Student: What is the starting design, and how does it sit on its target?

Tutor: It is a nanobody against a bacterial tRNA (guanine-N(7)-)-methyltransferase. Its CDR3 loop runs along the target strand holding H187, R188 and F189, while Y33, Y37, E52, F108 and W110 cover an alanine-rich stretch from A148 to A156, mostly helix. All structures and binding outcomes here are computed, not measured.

Student: These are the sequences, each numbered sequentially rather than by an antibody scheme.

Target: MFDPEIPASRPGPWDWADLFGRSAAVELELGFGKGRFLLESARAQPATDFVGVELSRKWFRDAKRRMQKHEDCPENLRIVCAEAMDLLARKVPDASLAALHVYHPDPWPKRRHHKRRLLGPRFLAEATRAIAPGGELRVTTDHAGYAARIAALLAAPPGFAAMDWPADALPNTHFEAKYRLEGRPIHRFRLRREES

Starting nanobody: QVQLQESGGGLVQPGGSLRLSCAASGSVSGINYVGWYRQDPGKGRELVALIENDGILTYAGSVKGRFTISRDNAKNTVYLEMSSLKPEDTAVYYCNAAKSDETGSMRFFWGQGTQVTVSS

Predicted starting complex, target first:
Amino acid sequence: MFDPEIPASRPGPWDWADLFGRSAAVELELGFGKGRFLLESARAQPATDFVGVELSRKWFRDAKRRMQKHEDCPENLRIVCAEAMDLLARKVPDASLAALHVYHPDPWPKRRHHKRRLLGPRFLAEATRAIAPGGELRVTTDHAGYAARIAALLAAPPGFAAMDWPADALPNTHFEAKYRLEGRPIHRFRLRREES
Amino acid sequence: QVQLQESGGGLVQPGGSLRLSCAASGSVSGINYVGWYRQDPGKGRELVALIENDGILTYAGSVKGRFTISRDNAKNTVYLEMSSLKPEDTAVYYCNAAKSDETGSMRFFWGQGTQVTVSS
């Protein structure tokens, strides 16, 4: 049975080619939750390597169990149970990601908790470092207040250009239809790291 | 779809004050925030201050305590009151607004910019 787990204790910075046993584009999801995006993406894009981090031990174990079910866990998938900023800052090599995905990060709606939010100036500095030229940052949220803060952070980030997120390119077209039926707007951000 | 017009920039001595205005027009309903960015020649734009739709304020550390952002909803206008100005505040100041389109993609709208120059 293939085990996709990377131990959080493995010292960084990591070497993606060593971890995956091949040289390929690498995409990282922060806070993968149930792991649906990772699993579907790894299956749909076997030539790309996918890594995910999840802080919740319960969510992590449940997602890992689902990924290993039926002995068909894709070998281009890796997961780690860790704090997202710690992984990004300490484990992810410079200019090594083809895409960084942050979908529905915890909004921490009370003002006293806003310092717990993943997306802020430190995150942008680490994303800028970690994403390769030509690589992408993709973010979604359904929380209007957090969307405003994310928009302010991402309005003119140095070294990135905003991109359209066309409906036919959406990895969450299924989610958009679901949330439209529920009446919840989804705020989406797509940026490309500029060539130097 | 959203038009932003800045005014109030100019030349001022160190320690002086200025008030910038940003009037929004067009399809202004559904704006997530309005705010101010500034840009030195050859550098990227940096956040100065913003006001969210629910009234939450954010300031860059370099301006906290010296600048105040406020809003007049009846005029669809956001203000930046700048005091204790320093030569380091010299920049082009841009009004910025963000609004999601009907597909959920975040759209950014910018004014043309207004020059603030602080020199003795």

With this design as the reference, what does G104->S do?

Tutor: The mutant is expected to be a weaker binder. G104, in CDR3, forms a backbone-to-backbone hydrogen bond with the target's R188. Serine yields no reliable model of the complex, so its contacts are unknown.

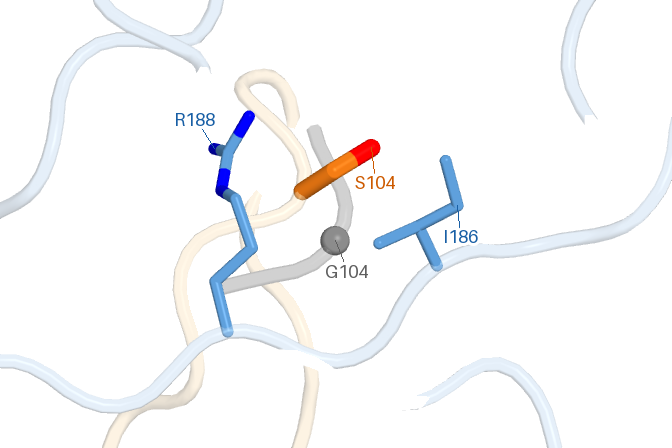
G104->S near target I186 and R188, with the old side chain gray, the new one orange and target residues blue. Only one of the repeated predictions is pictured each time, with dashes for its possible hydrogen bonds; the text follows the consensus of the predictions, so the two can differ.

Student: What about N32->H in CDR1?

Tutor: We expect a much stronger binder, and it becomes the reference. Asparagine only grazes the target's A148 and H187, whereas histidine rests against both. Its flat ring probably fills the space between helix and strand better.

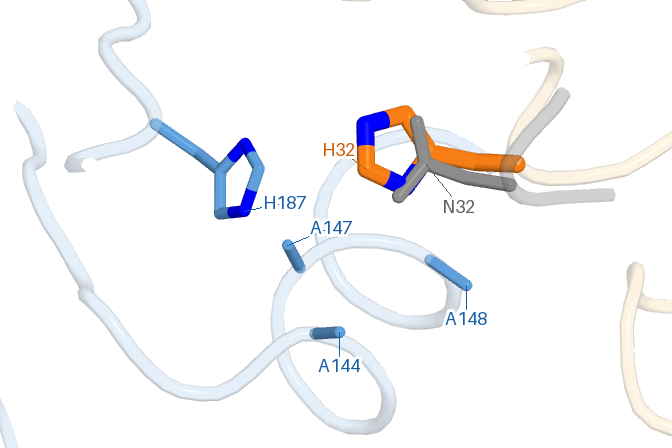
N32->H with target A144, A147, A148 and H187.

Student: And H32->Y/R107->K?

Tutor: That is expected to be a much weaker binder. Tyrosine still meets A148 and H187 and adds a hydrogen bond to H187, while lysine keeps CDR3's salt bridge to the target's D164. The binder's T103 even gains a hydrogen bond to R188. These contacts don't explain the drop, and either mutation could be responsible.

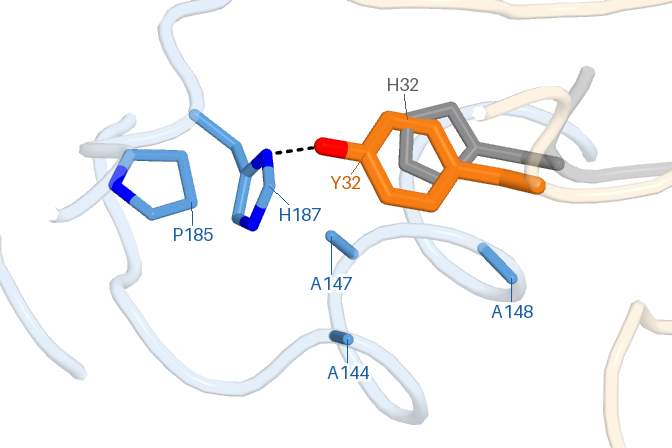
H32->Y with target A144, A147, A148, P185 and H187.

Student: How does L50->F/N96->Y fare?

Tutor: A much weaker binder is expected, with no dependable placement on the target. In the reference, L50 of CDR2 brushes the target's R149 and A152, and N96 of CDR3 brushes A155. There may be too little room for one or both rings.

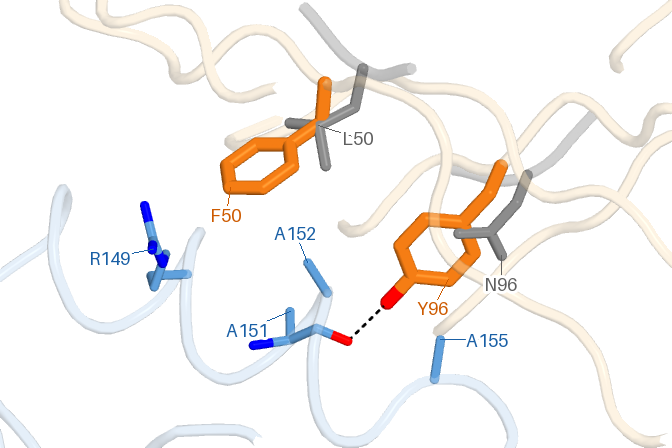
L50->F/N96->Y with target R149, A151, A152 and A155.

Student: What happens with F108->L in CDR3?

Tutor: It is expected to bind much more weakly. Phenylalanine spans the target's A151, L154 and A155, but leucine reaches only A155. Contacts also shift elsewhere: some form, but H32 leaves H187 and G104 loses its bond to R188. The ring may help seat the whole loop.

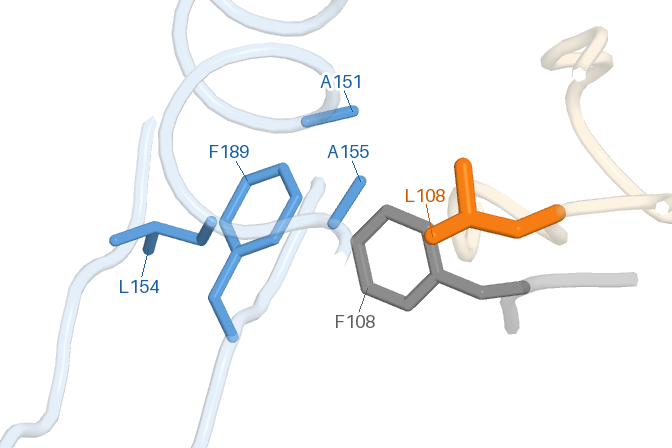
F108->L with target A151, L154, A155 and F189.

Student: And T103->S/S105->N, in the same loop?

Tutor: This pair is expected to make a stronger binder, and both mutations carry forward. Position 103 keeps its backbone hydrogen bond to R188. Asparagine at 105 retains serine's hydrogen bond to the backbone of the target's W165 and also lies against that residue. The closer fit may help, though the mutations aren't separated here.

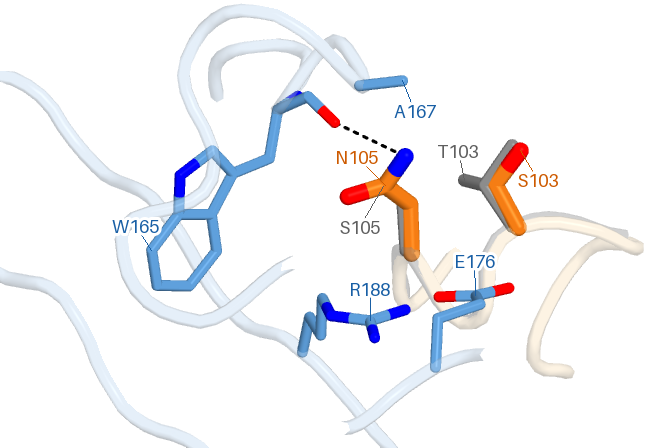
T103->S/S105->N with target W165, A167, E176 and R188.

Student: What does E102->S/N105->S give?

Tutor: An expected weaker binder. Neither residue at 102 holds a lasting target contact. Serine at 105 loses the hold on W165 and merely skims it, along with M163, D164 and R188. That points toward asparagine mattering, although removing the charge at 102 could contribute.

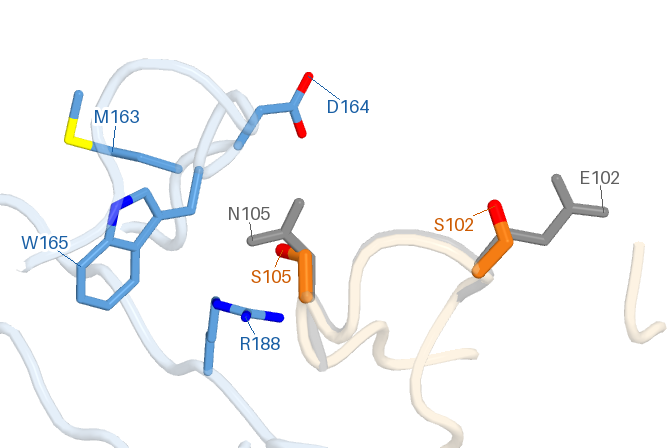
E102->S/N105->S with target M163, D164, W165 and R188.

Student: How about G104->Q?

Tutor: It is expected to be a much weaker binder. Glutamine keeps the backbone bond to R188, adds another hydrogen bond to it and leans on the target's I186, while F108 gains contact with F189. Added contacts can't account for the loss; perhaps the loop needs a backbone shape that glycine adopts most easily.

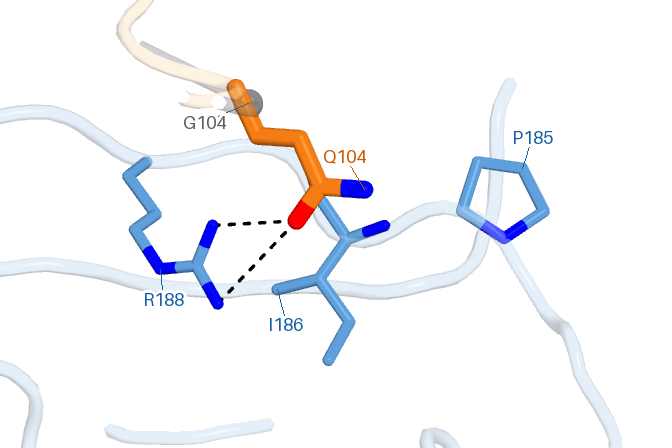
G104->Q with target P185, I186 and R188.

Student: What does F108->L do in the current reference?

Tutor: Again we expect a weaker binder, though the drop is smaller. Leucine keeps A155 and gives up A151 and L154, this time without changes elsewhere. That suggests the ring's own coverage matters.

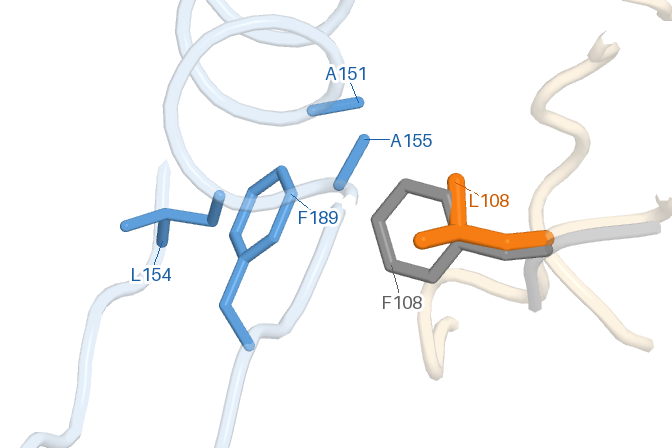
F108->L with target A151, L154, A155 and F189.

Student: And S100->I/R107->M?

Tutor: The expectation is a much weaker binder, and no trustworthy arrangement emerges. In the reference's CDR3, S100 hydrogen-bonds to the target's H187 and R107 pairs with D164. The nonpolar replacements cannot supply those interactions, but their separate costs are unknown.

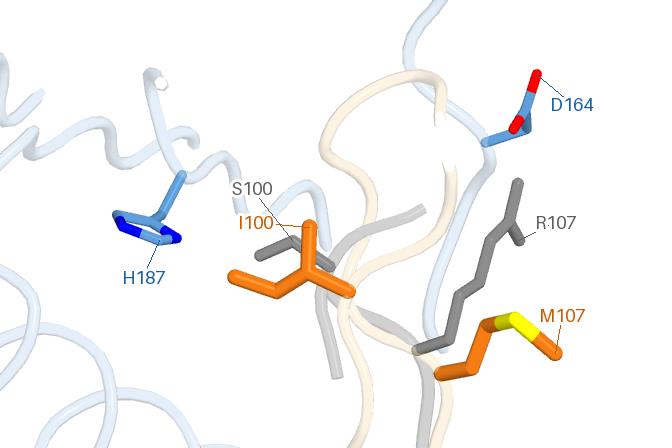
S100->I/R107->M with target D164 and H187.

Student: What comes of G104->V/N105->V?

Tutor: This mutant is expected to be a much weaker binder, and its position on the target is uncertain. The original residues bond to the backbones of R188 and W165. Valine branches close to the main chain, which may restrict the loop, and its side chain cannot hydrogen-bond.

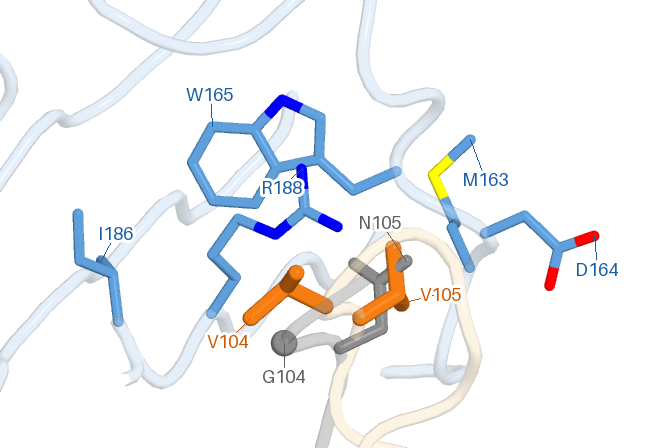
G104->V/N105->V with target M163, D164, W165, I186 and R188.

Student: What about G104->A?

Tutor: Expect a weaker binder. Alanine preserves the backbone bond and adds packing against R188, so no lost contact explains it. Even a methyl group appears unwelcome here.

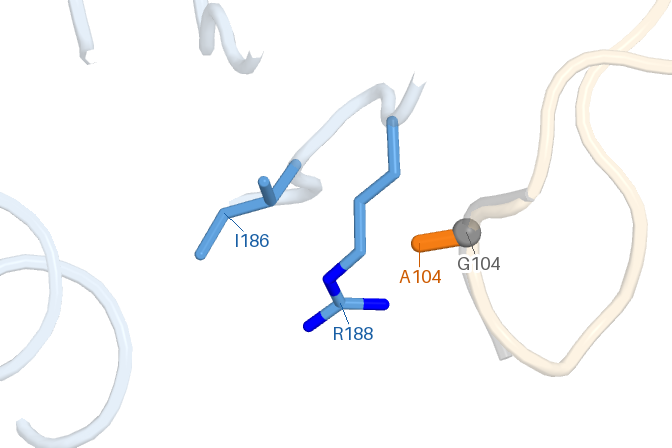
G104->A with target I186 and R188.

Student: And G104->L?

Tutor: A much weaker binder is the expected result. Leucine keeps the R188 bond and presses against the target's P185 and I186, but the binder's H32 loses H187. Since small, large, polar and nonpolar replacements all fare worse, the likeliest requirement is glycine's flexibility or lack of bulk.

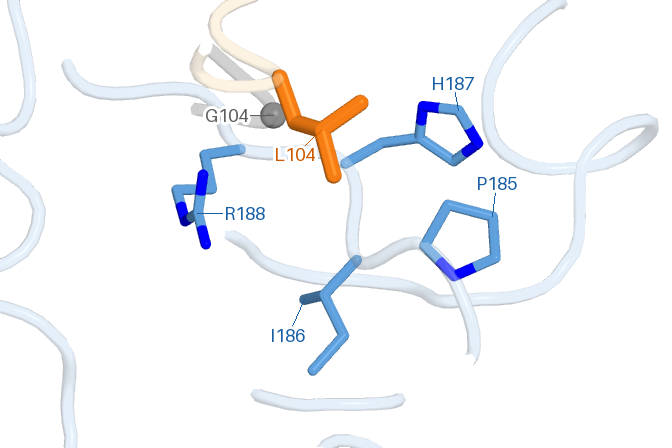
G104->L with target P185, I186, H187 and R188.

Student: How does E52->D/F108->V compare?

Tutor: It is expected to be a weaker binder. In CDR2, the shorter aspartate keeps the salt bridge to the target's R149 but no longer lies against A148, and T58 loses its packing with R149. Valine at 108, like leucine, reaches only A155. Either shortening could be costly.

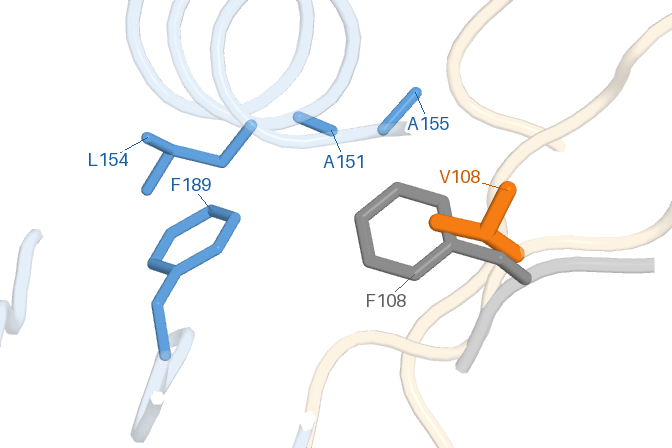
F108->V with target A151, L154, A155 and F189.

Student: What about I31->L/D54->S?

Tutor: That is expected to be a stronger binder, and it becomes the reference. Neither position 31 in CDR1 nor 54 in CDR2 makes sustained target contact, before or after, so contacts offer no explanation. An indirect effect on the neighboring H32 or E52 is possible.

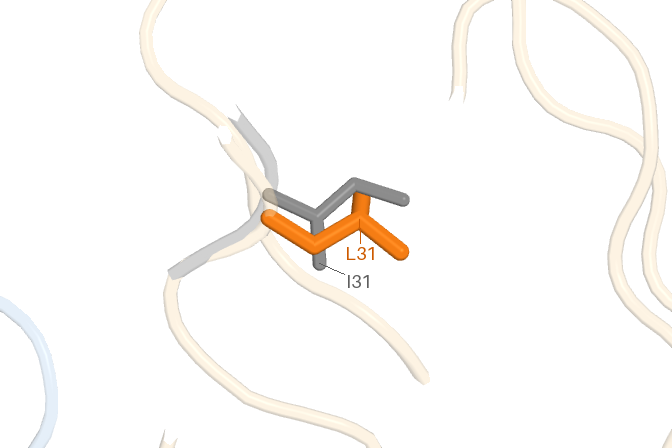
I31->L, with no target residue close enough to be drawn.

Student: And M106->E/F108->Y?

Tutor: We expect a much weaker binder. In CDR3, methionine nestles among the target's A151, H187 and F189. Glutamate keeps only F189 and the backbone bond to R188, while H32 loses H187 and Y33 loses A148. Tyrosine preserves the ring's packing and hydrogen-bonds to the backbone of A151. Placing a charge in methionine's largely nonpolar niche seems the likelier problem.

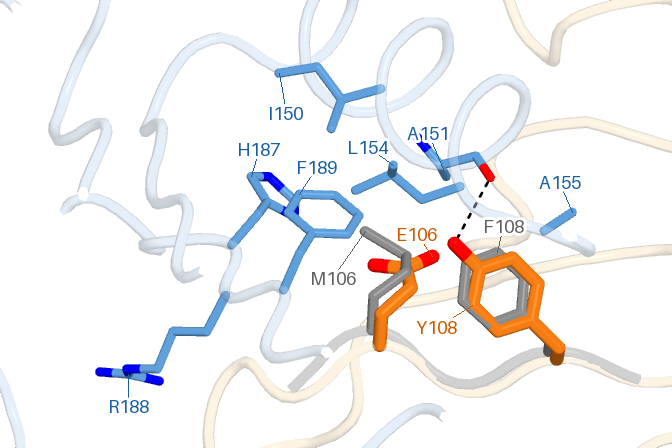
M106->E/F108->Y with target I150, A151, L154, A155, H187, R188 and F189.

Student: What does S103->G/F108->Y do?

Tutor: It is expected to bind about equally well, so the reference stays. Glycine keeps the bond to R188, which needs only backbone. Tyrosine gains the A151 hydrogen bond but loses L154. Unless the mutations offset each other, tyrosine is tolerated, which supports suspecting M106->E in the previous mutant.

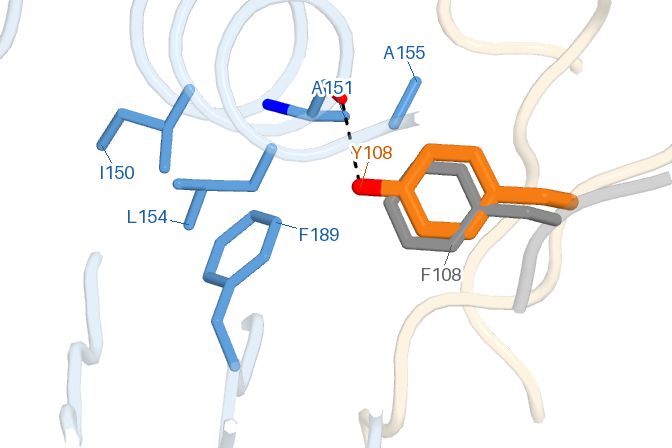
F108->Y with target I150, A151, L154, A155 and F189.

Student: Which design is best overall?

Tutor: The one carrying I31->L/N32->H/D54->S/T103->S/S105->N. It is expected to be a much stronger binder than the start, and its interface is modelled with confidence.

Final nanobody: QVQLQESGGGLVQPGGSLRLSCAASGSVSGLHYVGWYRQDPGKGRELVALIENSGILTYAGSVKGRFTISRDNAKNTVYLEMSSLKPEDTAVYYCNAAKSDESGNMRFFWGQGTQVTVSS

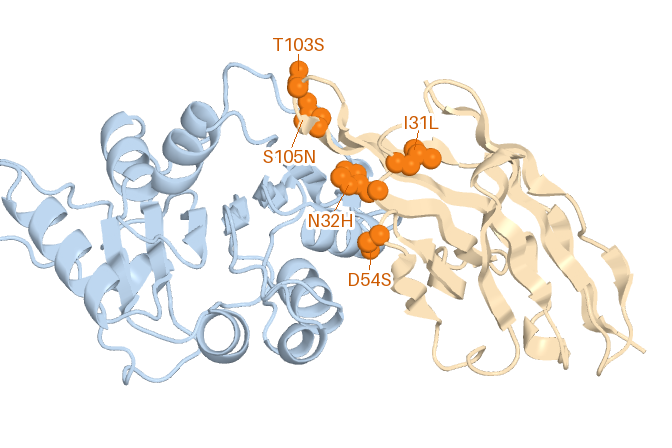
The final complex, with the target pale blue, the binder pale orange and side chains that differ from the start as orange spheres.

Student: So what does this target want from a binder?

Tutor: Along the target's strand, the predictions favor backbone bonds to R188 from binder positions 103, 104 and 106, with a small residue at 103, glycine at 104 and nonpolar methionine at 106. They favor histidine at 32 against A148 and H187, and an aromatic ring at 108 over A151, L154 and A155. Y33, Y37 and W110 also cover that alanine-rich surface, though they go unvaried.

Among polar partners, the best design has S100 for H187, N105 for W165, R107 for D164 and E52 for R149, with evidence only from paired mutations. The predictions disfavor any side chain tried at 104 and smaller aliphatic residues at 108. Less certainly, they argue against a negative charge at 106, rings at 50 and 96 together, and making both 100 and 107 nonpolar.